User: What surface does this nanobody cover on its target, an HPr domain-containing protein from Spirochaetota?

Target sequence: MKKVNKKVRIGHSHGIHIRIAQEIVKASQQFTSEITLLKPFQPDEPINAGAILDLMTAGIGFNEEVEIICIGEDADKAIKTIEYILISNFDKNG

Starting nanobody: QVQLQESGGGLVQAGGSLRLSCAASGNSDFFRVLGWYRQAPGKEREFVAAIKWSGKGVYADSVKGRFTISRDNAKNTVYLQMNSLKPEDTAVYYCASSSLSYWGQGTQVTVSS

Co-folded model of the target and the binder:
Amino acid sequence: MKKVNKKVRIGHSHGIHIRIAQEIVKASQQFTSEITLLKPFQPDEPINAGAILDLMTAGIGFNEEVEIICIGEDADKAIKTIEYILISNFDKNG
Amino acid sequence: QVQLQESGGGLVQAGGSLRLSCAASGNSDFFRVLGWYRQAPGKEREFVAAIKWSGKGVYADSVKGRFTISRDNAKNTVYLQMNSLKPEDTAVYYCASSSLSYWGQGTQVTVSS
């Protein structure tokens, strides 16, 4: 069971709102790995990246540091995909 | 295993109020975050509101200011207080678990002019 983790800063100008949360969930469904996000200073409040309501209620804002944790056979691919979504800014074009 | 059961739907005139309940039972790991979706005829289910175990709620823009989500953790029950109802709020309202893997059977809300 492979485990990888990486800290990133959120690039979306309005944080993780419903449209961004939907993209994260859609991407998560491509992988068999468990994908978790952690906010700084909240280690006992893991956020399930496959759970749309976890993401939407997490209060993740622009430029906030979060840790991505992927556990599974495809964890290396999963973490790259999730990182790309989190550091992007889809809000700039809309 | 999780079971979700909605109640409180009905027929109400525009401007009126209803309070929906969602009773949850089973594995409490799935009760950390619960939410409400709704589906009008011919449309896809759309997000309405969600609430964490800690009591902090989030809302769709279309209902913000009119709907209030709350929870009673001792009863494993989540509530949706719907005020200033509009005909556009007519839908079947569903309670859902955080990953959308468990749903209730739905409760009909009909708002007449």

Advisor: It covers a mostly helical patch where the target's hydrophobic Ile18, Ile52, Leu53 and Met56 lie beside Ala51, Thr57 and the acidic Asp54 and Glu45. All structures and binding effects here are computed, not measured. Numbering runs sequentially along each chain, without an antibody scheme.

The binder's Val33, Phe47, Ala50 and Leu100 surround target Leu53, while binder Ser98 hydrogen-bonds to the stretch from Ile52 to Asp54. Binder Arg32 and Lys52 form salt bridges with target Asp54 and Glu45, respectively. Each design is compared with the parent sequence, meaning the best one so far.

User: What do Arg32Trp in CDR1 and Ser99Trp in CDR3 do together?

Advisor: This design is expected to reduce affinity sharply. In the parent sequence, Arg32 pairs with target Asp54 and Ser99 rests against target Ala51, but the variant cannot be placed reliably on the target. Losing the salt bridge or adding bulky rings could be responsible, and neither edit is kept.

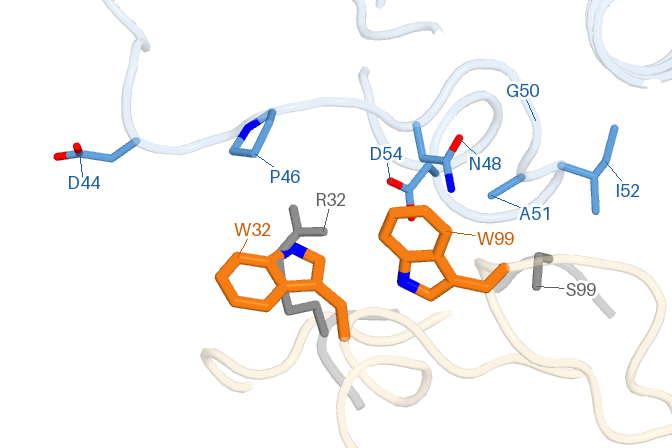
Arg32Trp and Ser99Trp, with old side chains in gray, new ones in orange and target residues, including Ala51 and Asp54, in blue. The close-ups each come from a single predicted structure, whose polar contacts are dashed; the text follows the consensus of the predictions, so the two can differ.

User: What about Phe31Arg in CDR1 with Ser99Asp?

Advisor: The pair is expected to enhance affinity, and this design becomes the parent sequence. Binder position 31 has no lasting target contact with either side chain, and Asp99 lies against target Ala51 as serine does, so the contacts don't explain the gain. Aspartate might suit the start of the target helix at Ile52, since helix amino ends often favor negative charge, but neither edit can be credited alone.

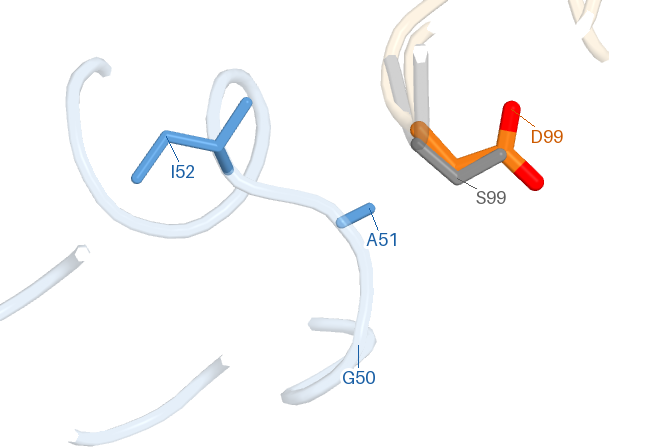
Ser99Asp beside target Gly50, Ala51 and Ile52.

User: How does Lys52Glu in CDR2 fare with Ser97Tyr in CDR3?

Advisor: These edits are expected to reduce affinity greatly and are dropped. The contacts look much the same: binder residue 52 still meets target Thr57, and residue 97 only grazes target Leu53. Glutamate may be repelled by the target's nearby Glu45, or tyrosine may crowd the base of CDR3.

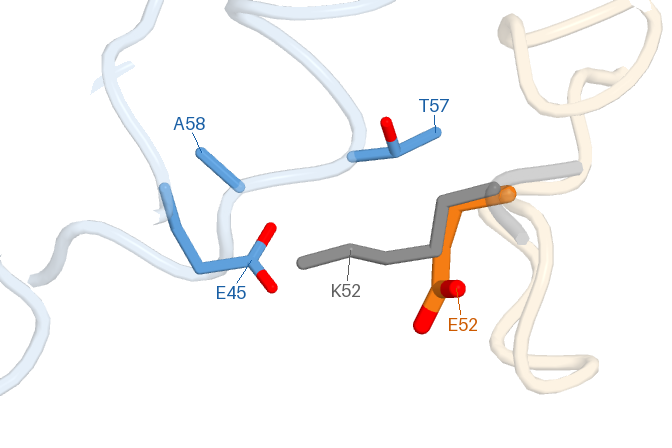
Lys52Glu with target Glu45, Thr57 and Ala58.

User: And Leu100Ile alone, in CDR3?

Advisor: It is expected to reduce affinity by a wide margin, so leucine stays. Leu100 nestles against target Ile52 and Leu53, whereas isoleucine only brushes Ile52. The two side chains are equal in size and similarly hydrophobic, but isoleucine branches closer to the backbone. This part of the target appears to need a particular shape as well as a nonpolar partner.

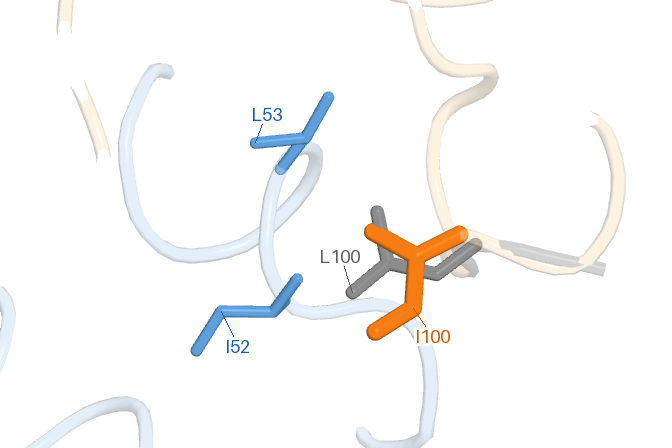
Leu100Ile next to target Ile52 and Leu53.

User: What happens with Val58Ile in CDR2 and Asp99Glu?

Advisor: The combination is expected to reduce affinity, and the parent sequence stands. Ile58 keeps valine's contacts with target Met56 and Thr57, and Glu99 remains against target Ala51. Each edit adds a carbon without finding a new partner. The shorter side chains may fit better, though the contacts don't show which edit matters.

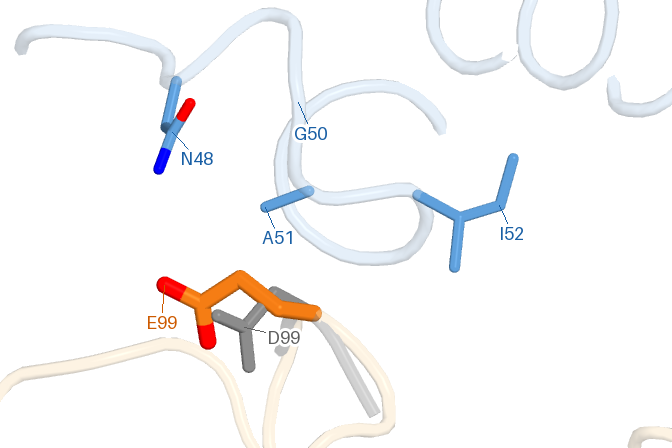
Asp99Glu near target Asn48, Gly50, Ala51 and Ile52.

User: What is the effect of Val33Ser in CDR1 plus Ser98Tyr in CDR3?

Advisor: Together they are expected to reduce affinity severely, and neither carries forward. In the parent sequence, Val33 touches target Leu53 and Asp54. Ser98 makes main-chain hydrogen bonds to the backbone of target Ile52 and Leu53 and also bonds to Asp54. The variant has no dependable bound arrangement, perhaps because a tyrosine ring prevents such a close approach between backbones.

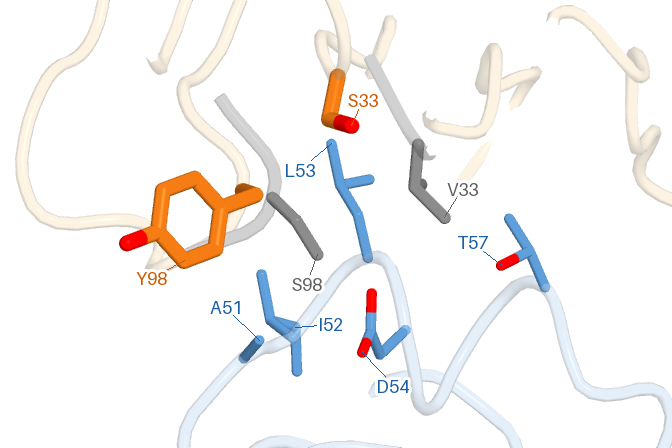
Val33Ser and Ser98Tyr with target Ile52, Leu53, Asp54 and Thr57.

User: How about Asp99Phe with Leu100Trp?

Advisor: This design is expected to reduce affinity substantially and is set aside. Asp99 and Leu100 cover target Ala51, Ile52 and Leu53 in the parent sequence, but with the aromatic replacements the binder's position is uncertain. Adjacent large rings may be too much for a loop lying this close to the target, even against hydrophobic residues.

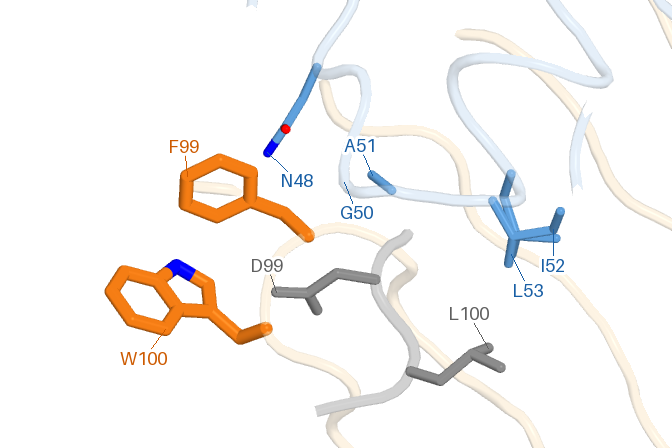
Asp99Phe and Leu100Trp overlaid on the parent sequence's pose, with target Ala51, Ile52 and Leu53.

User: What does Asp99Arg do by itself?

Advisor: Arginine here is expected to reduce affinity steeply, so aspartate remains. Asp99 sits against target Ala51, while the arginine variant yields no trustworthy complex from which to read contacts. The edit changes both charge and length. A preference for short side chains would fit this result and the designs containing tryptophan, phenylalanine or glutamate here, although those all include another edit.

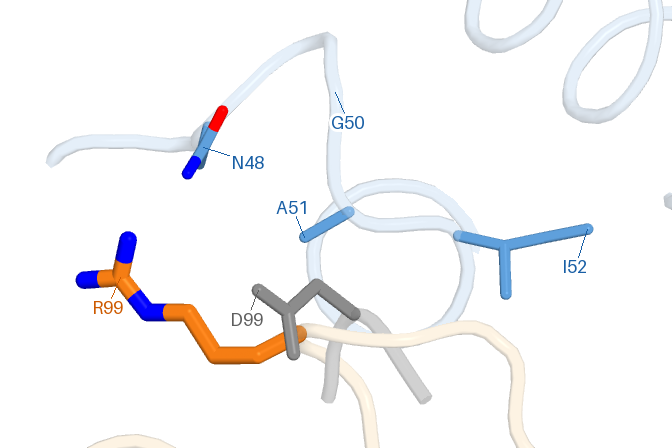
Asp99Arg alongside target Asn48, Gly50, Ala51 and Ile52.

User: And Val33Ala?

Advisor: This edit is expected to enhance affinity, and it joins the parent sequence. Ala33 preserves valine's contacts with target Leu53 and Asp54 and adds a hydrogen bond from its own backbone to Asp54. The binder's neighboring Arg32 also now presses against Asp54. Trimming valine's methyl groups probably lets CDR1 settle closer to that acidic residue, which is how a smaller side chain can improve a fit.

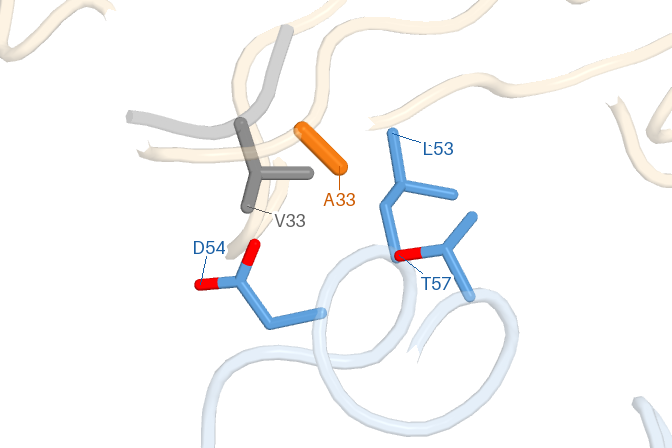
Val33Ala with target Leu53, Asp54 and Thr57.

User: What comes of Lys56Arg in CDR2?

Advisor: Affinity is expected to stay about the same, and the parent sequence keeps lysine. Lys56 has no consistent partner on the target, whereas arginine reaches target Thr57 and Gly59. These peripheral contacts may be worth only about as much as it costs to restrain a long, flexible side chain.

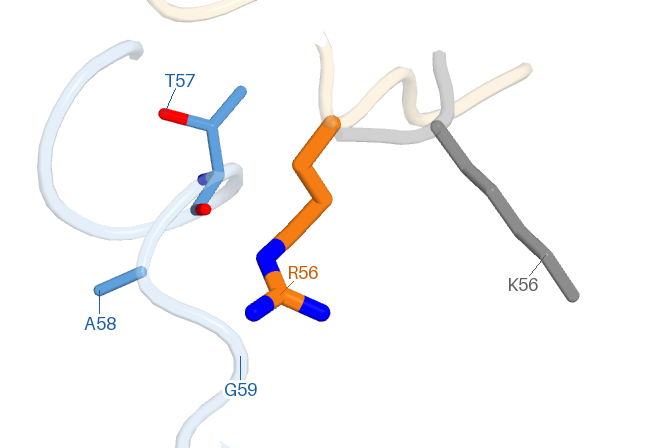
Lys56Arg near target Thr57, Ala58 and Gly59.

User: How do Ala33Ser and Lys52Arg work as a pair?

Advisor: They are expected to reduce affinity and are not adopted. Ser33 adds hydrogen bonds to target Asp54, Thr57 and the backbone of Leu53. Arg52 keeps lysine's contact with target Thr57, reaches Ala58, forms a salt bridge with Glu45 and bonds to the backbones of Pro46 and Asp54. Binder Ser54 also gains a hydrogen bond to target Glu45.

However, binder Phe47 loses touch with target Ile18, and binder Ser98 loses its hydrogen bond to target Asp54. The new polar network may draw the nanobody away from more valuable interactions.

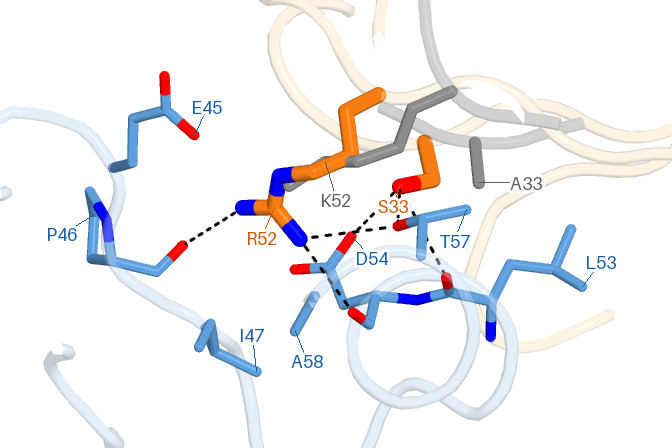
Ala33Ser and Lys52Arg among target Glu45, Pro46, Leu53, Asp54, Thr57 and Ala58.

User: What about Leu34Asn in CDR1?

Advisor: That edit is expected to reduce affinity markedly, so Leu34 is retained. Either side chain makes only glancing contact with target Leu53, but the effects spread. Binder Arg32 and Ala33 no longer fit snugly against target Asp54, and Ser98 loses its hydrogen bond to it. This leucine typically points into a nanobody's core, so a polar replacement may unsettle the support beneath the loops.

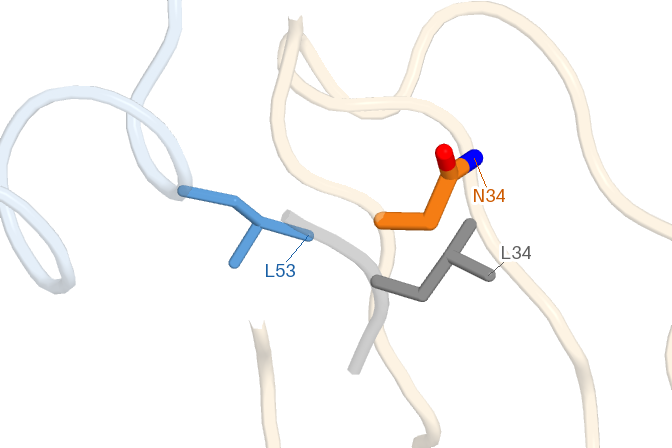
Leu34Asn and target Leu53.

User: What follows from Ile51Tyr in CDR2 with Leu100Thr?

Advisor: The design is expected to reduce affinity heavily and is discarded. In the parent sequence, Ile51 hardly reaches target Thr57, while Leu100 lies against target Ile52 and Leu53. No convincing placement emerges for the variant. Threonine is smaller and more polar than leucine and branches like isoleucine, so it may cover that patch poorly. Tyrosine could also disturb CDR2.

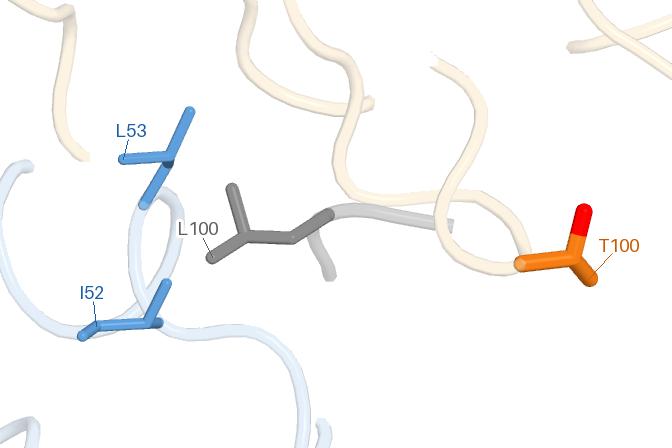
Leu100Thr superimposed on the parent sequence's pose, beside target Ile52 and Leu53.

User: What does Ala33Ser do on its own?

Advisor: It is expected to leave affinity essentially unchanged, so alanine stays. Serine keeps alanine's contacts with target Leu53 and Asp54 and adds hydrogen bonds to Asp54 and Thr57, which may just repay the cost of removing its hydroxyl from water. This suggests that the loss with Ala33Ser and Lys52Arg depends on the arginine. It also makes Ser98Tyr the likelier problem in its pairing with Val33Ser.

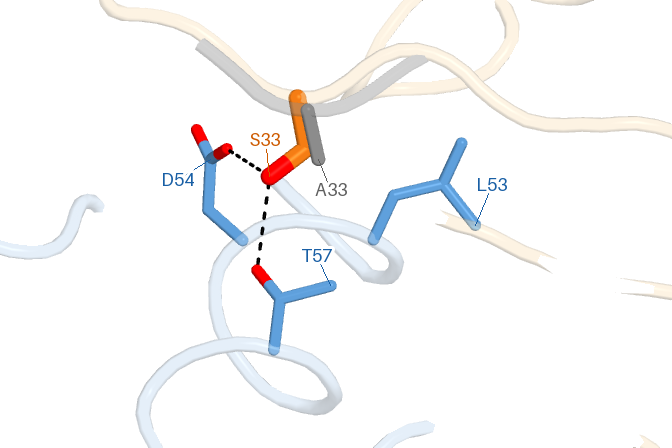
Ala33Ser beside target Leu53, Asp54 and Thr57.

User: How does Ala50Pro in CDR2 turn out?

Advisor: Proline is expected to reduce affinity greatly and is not kept. It maintains alanine's contact with target Leu53 and reaches Thr57 too, but the binder's framework residue Phe47 loses contact with Leu53. Proline restricts the backbone and lacks an amide hydrogen, so it may distort the strand that helps position Phe47.

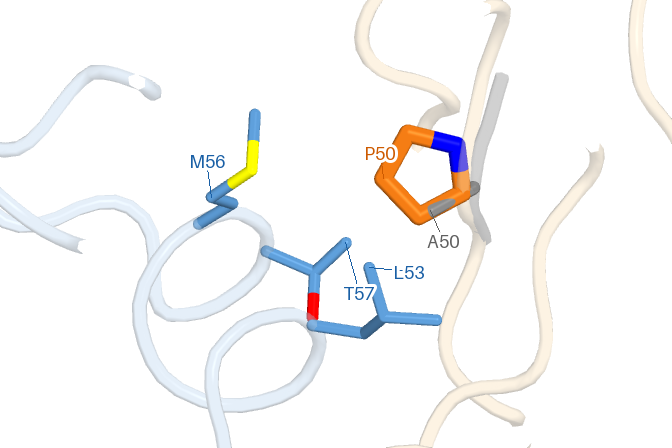
Ala50Pro with target Leu53, Met56 and Thr57.

User: And Arg31Lys together with Ser98Leu?

Advisor: These edits are expected to reduce affinity sharply, leaving the parent sequence in place. Arg31 only skims target Asp44, whereas Ser98 hydrogen-bonds to target Asp54 and the backbone of Ile52 and Leu53. How the variant would sit is unresolved. Ser98Leu seems the likelier cause, since leucine, like tyrosine, adds bulk where the chains meet closely, but no design isolates it.

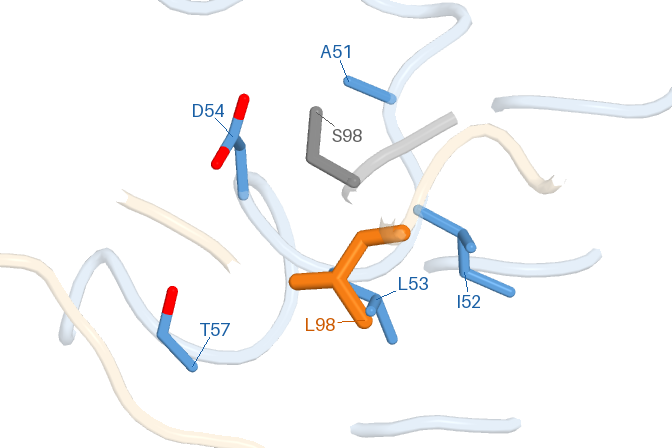
Ser98Leu placed on the parent sequence's pose, with target Ile52, Leu53 and Asp54.

User: Which design is best overall?

Advisor: It is the one carrying Phe31Arg, Val33Ala and Ser99Asp: QVQLQESGGGLVQAGGSLRLSCAASGNSDFRRALGWYRQAPGKEREFVAAIKWSGKGVYADSVKGRFTISRDNAKNTVYLQMNSLKPEDTAVYYCASSDLSYWGQGTQVTVSS

Relative to the starting nanobody, these edits are expected to enhance affinity greatly, and the interface is predicted with confidence.

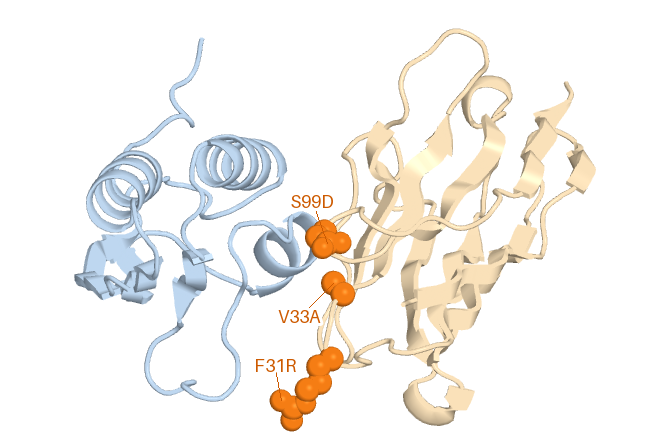
The whole final complex, with the target in pale blue, the binder in pale orange and the side chains changed by Phe31Arg, Val33Ala and Ser99Asp as orange spheres.

User: What does this target want from a binder?

Advisor: The predictions favor a close hydrophobic fit around target Leu53 and polar partners for target Asp54. Binder Phe47 covers target Ile18, Leu53 and Met56, Ala50 meets Leu53, and Val58 lies over Met56 and Thr57. At binder position 100, leucine's shape suits target Ile52 and Leu53.

Target Asp54 is best served by a salt bridge from binder Arg32, a small residue such as alanine or serine at position 33, and Ser98, whose backbone also bonds to the target's. Aspartate is favored at binder position 99, though its gain comes paired with Arg31. Lys52 remains the preferred binder residue beside target Thr57, and binder Leu34 seems to support the interface from behind.

The predictions argue against bulk at binder positions 98 and 99, branching near the backbone at 100, proline at 50, a polar residue at 34 and possibly negative charge at 52. They favor preserving the central fit over adding contacts at its edges.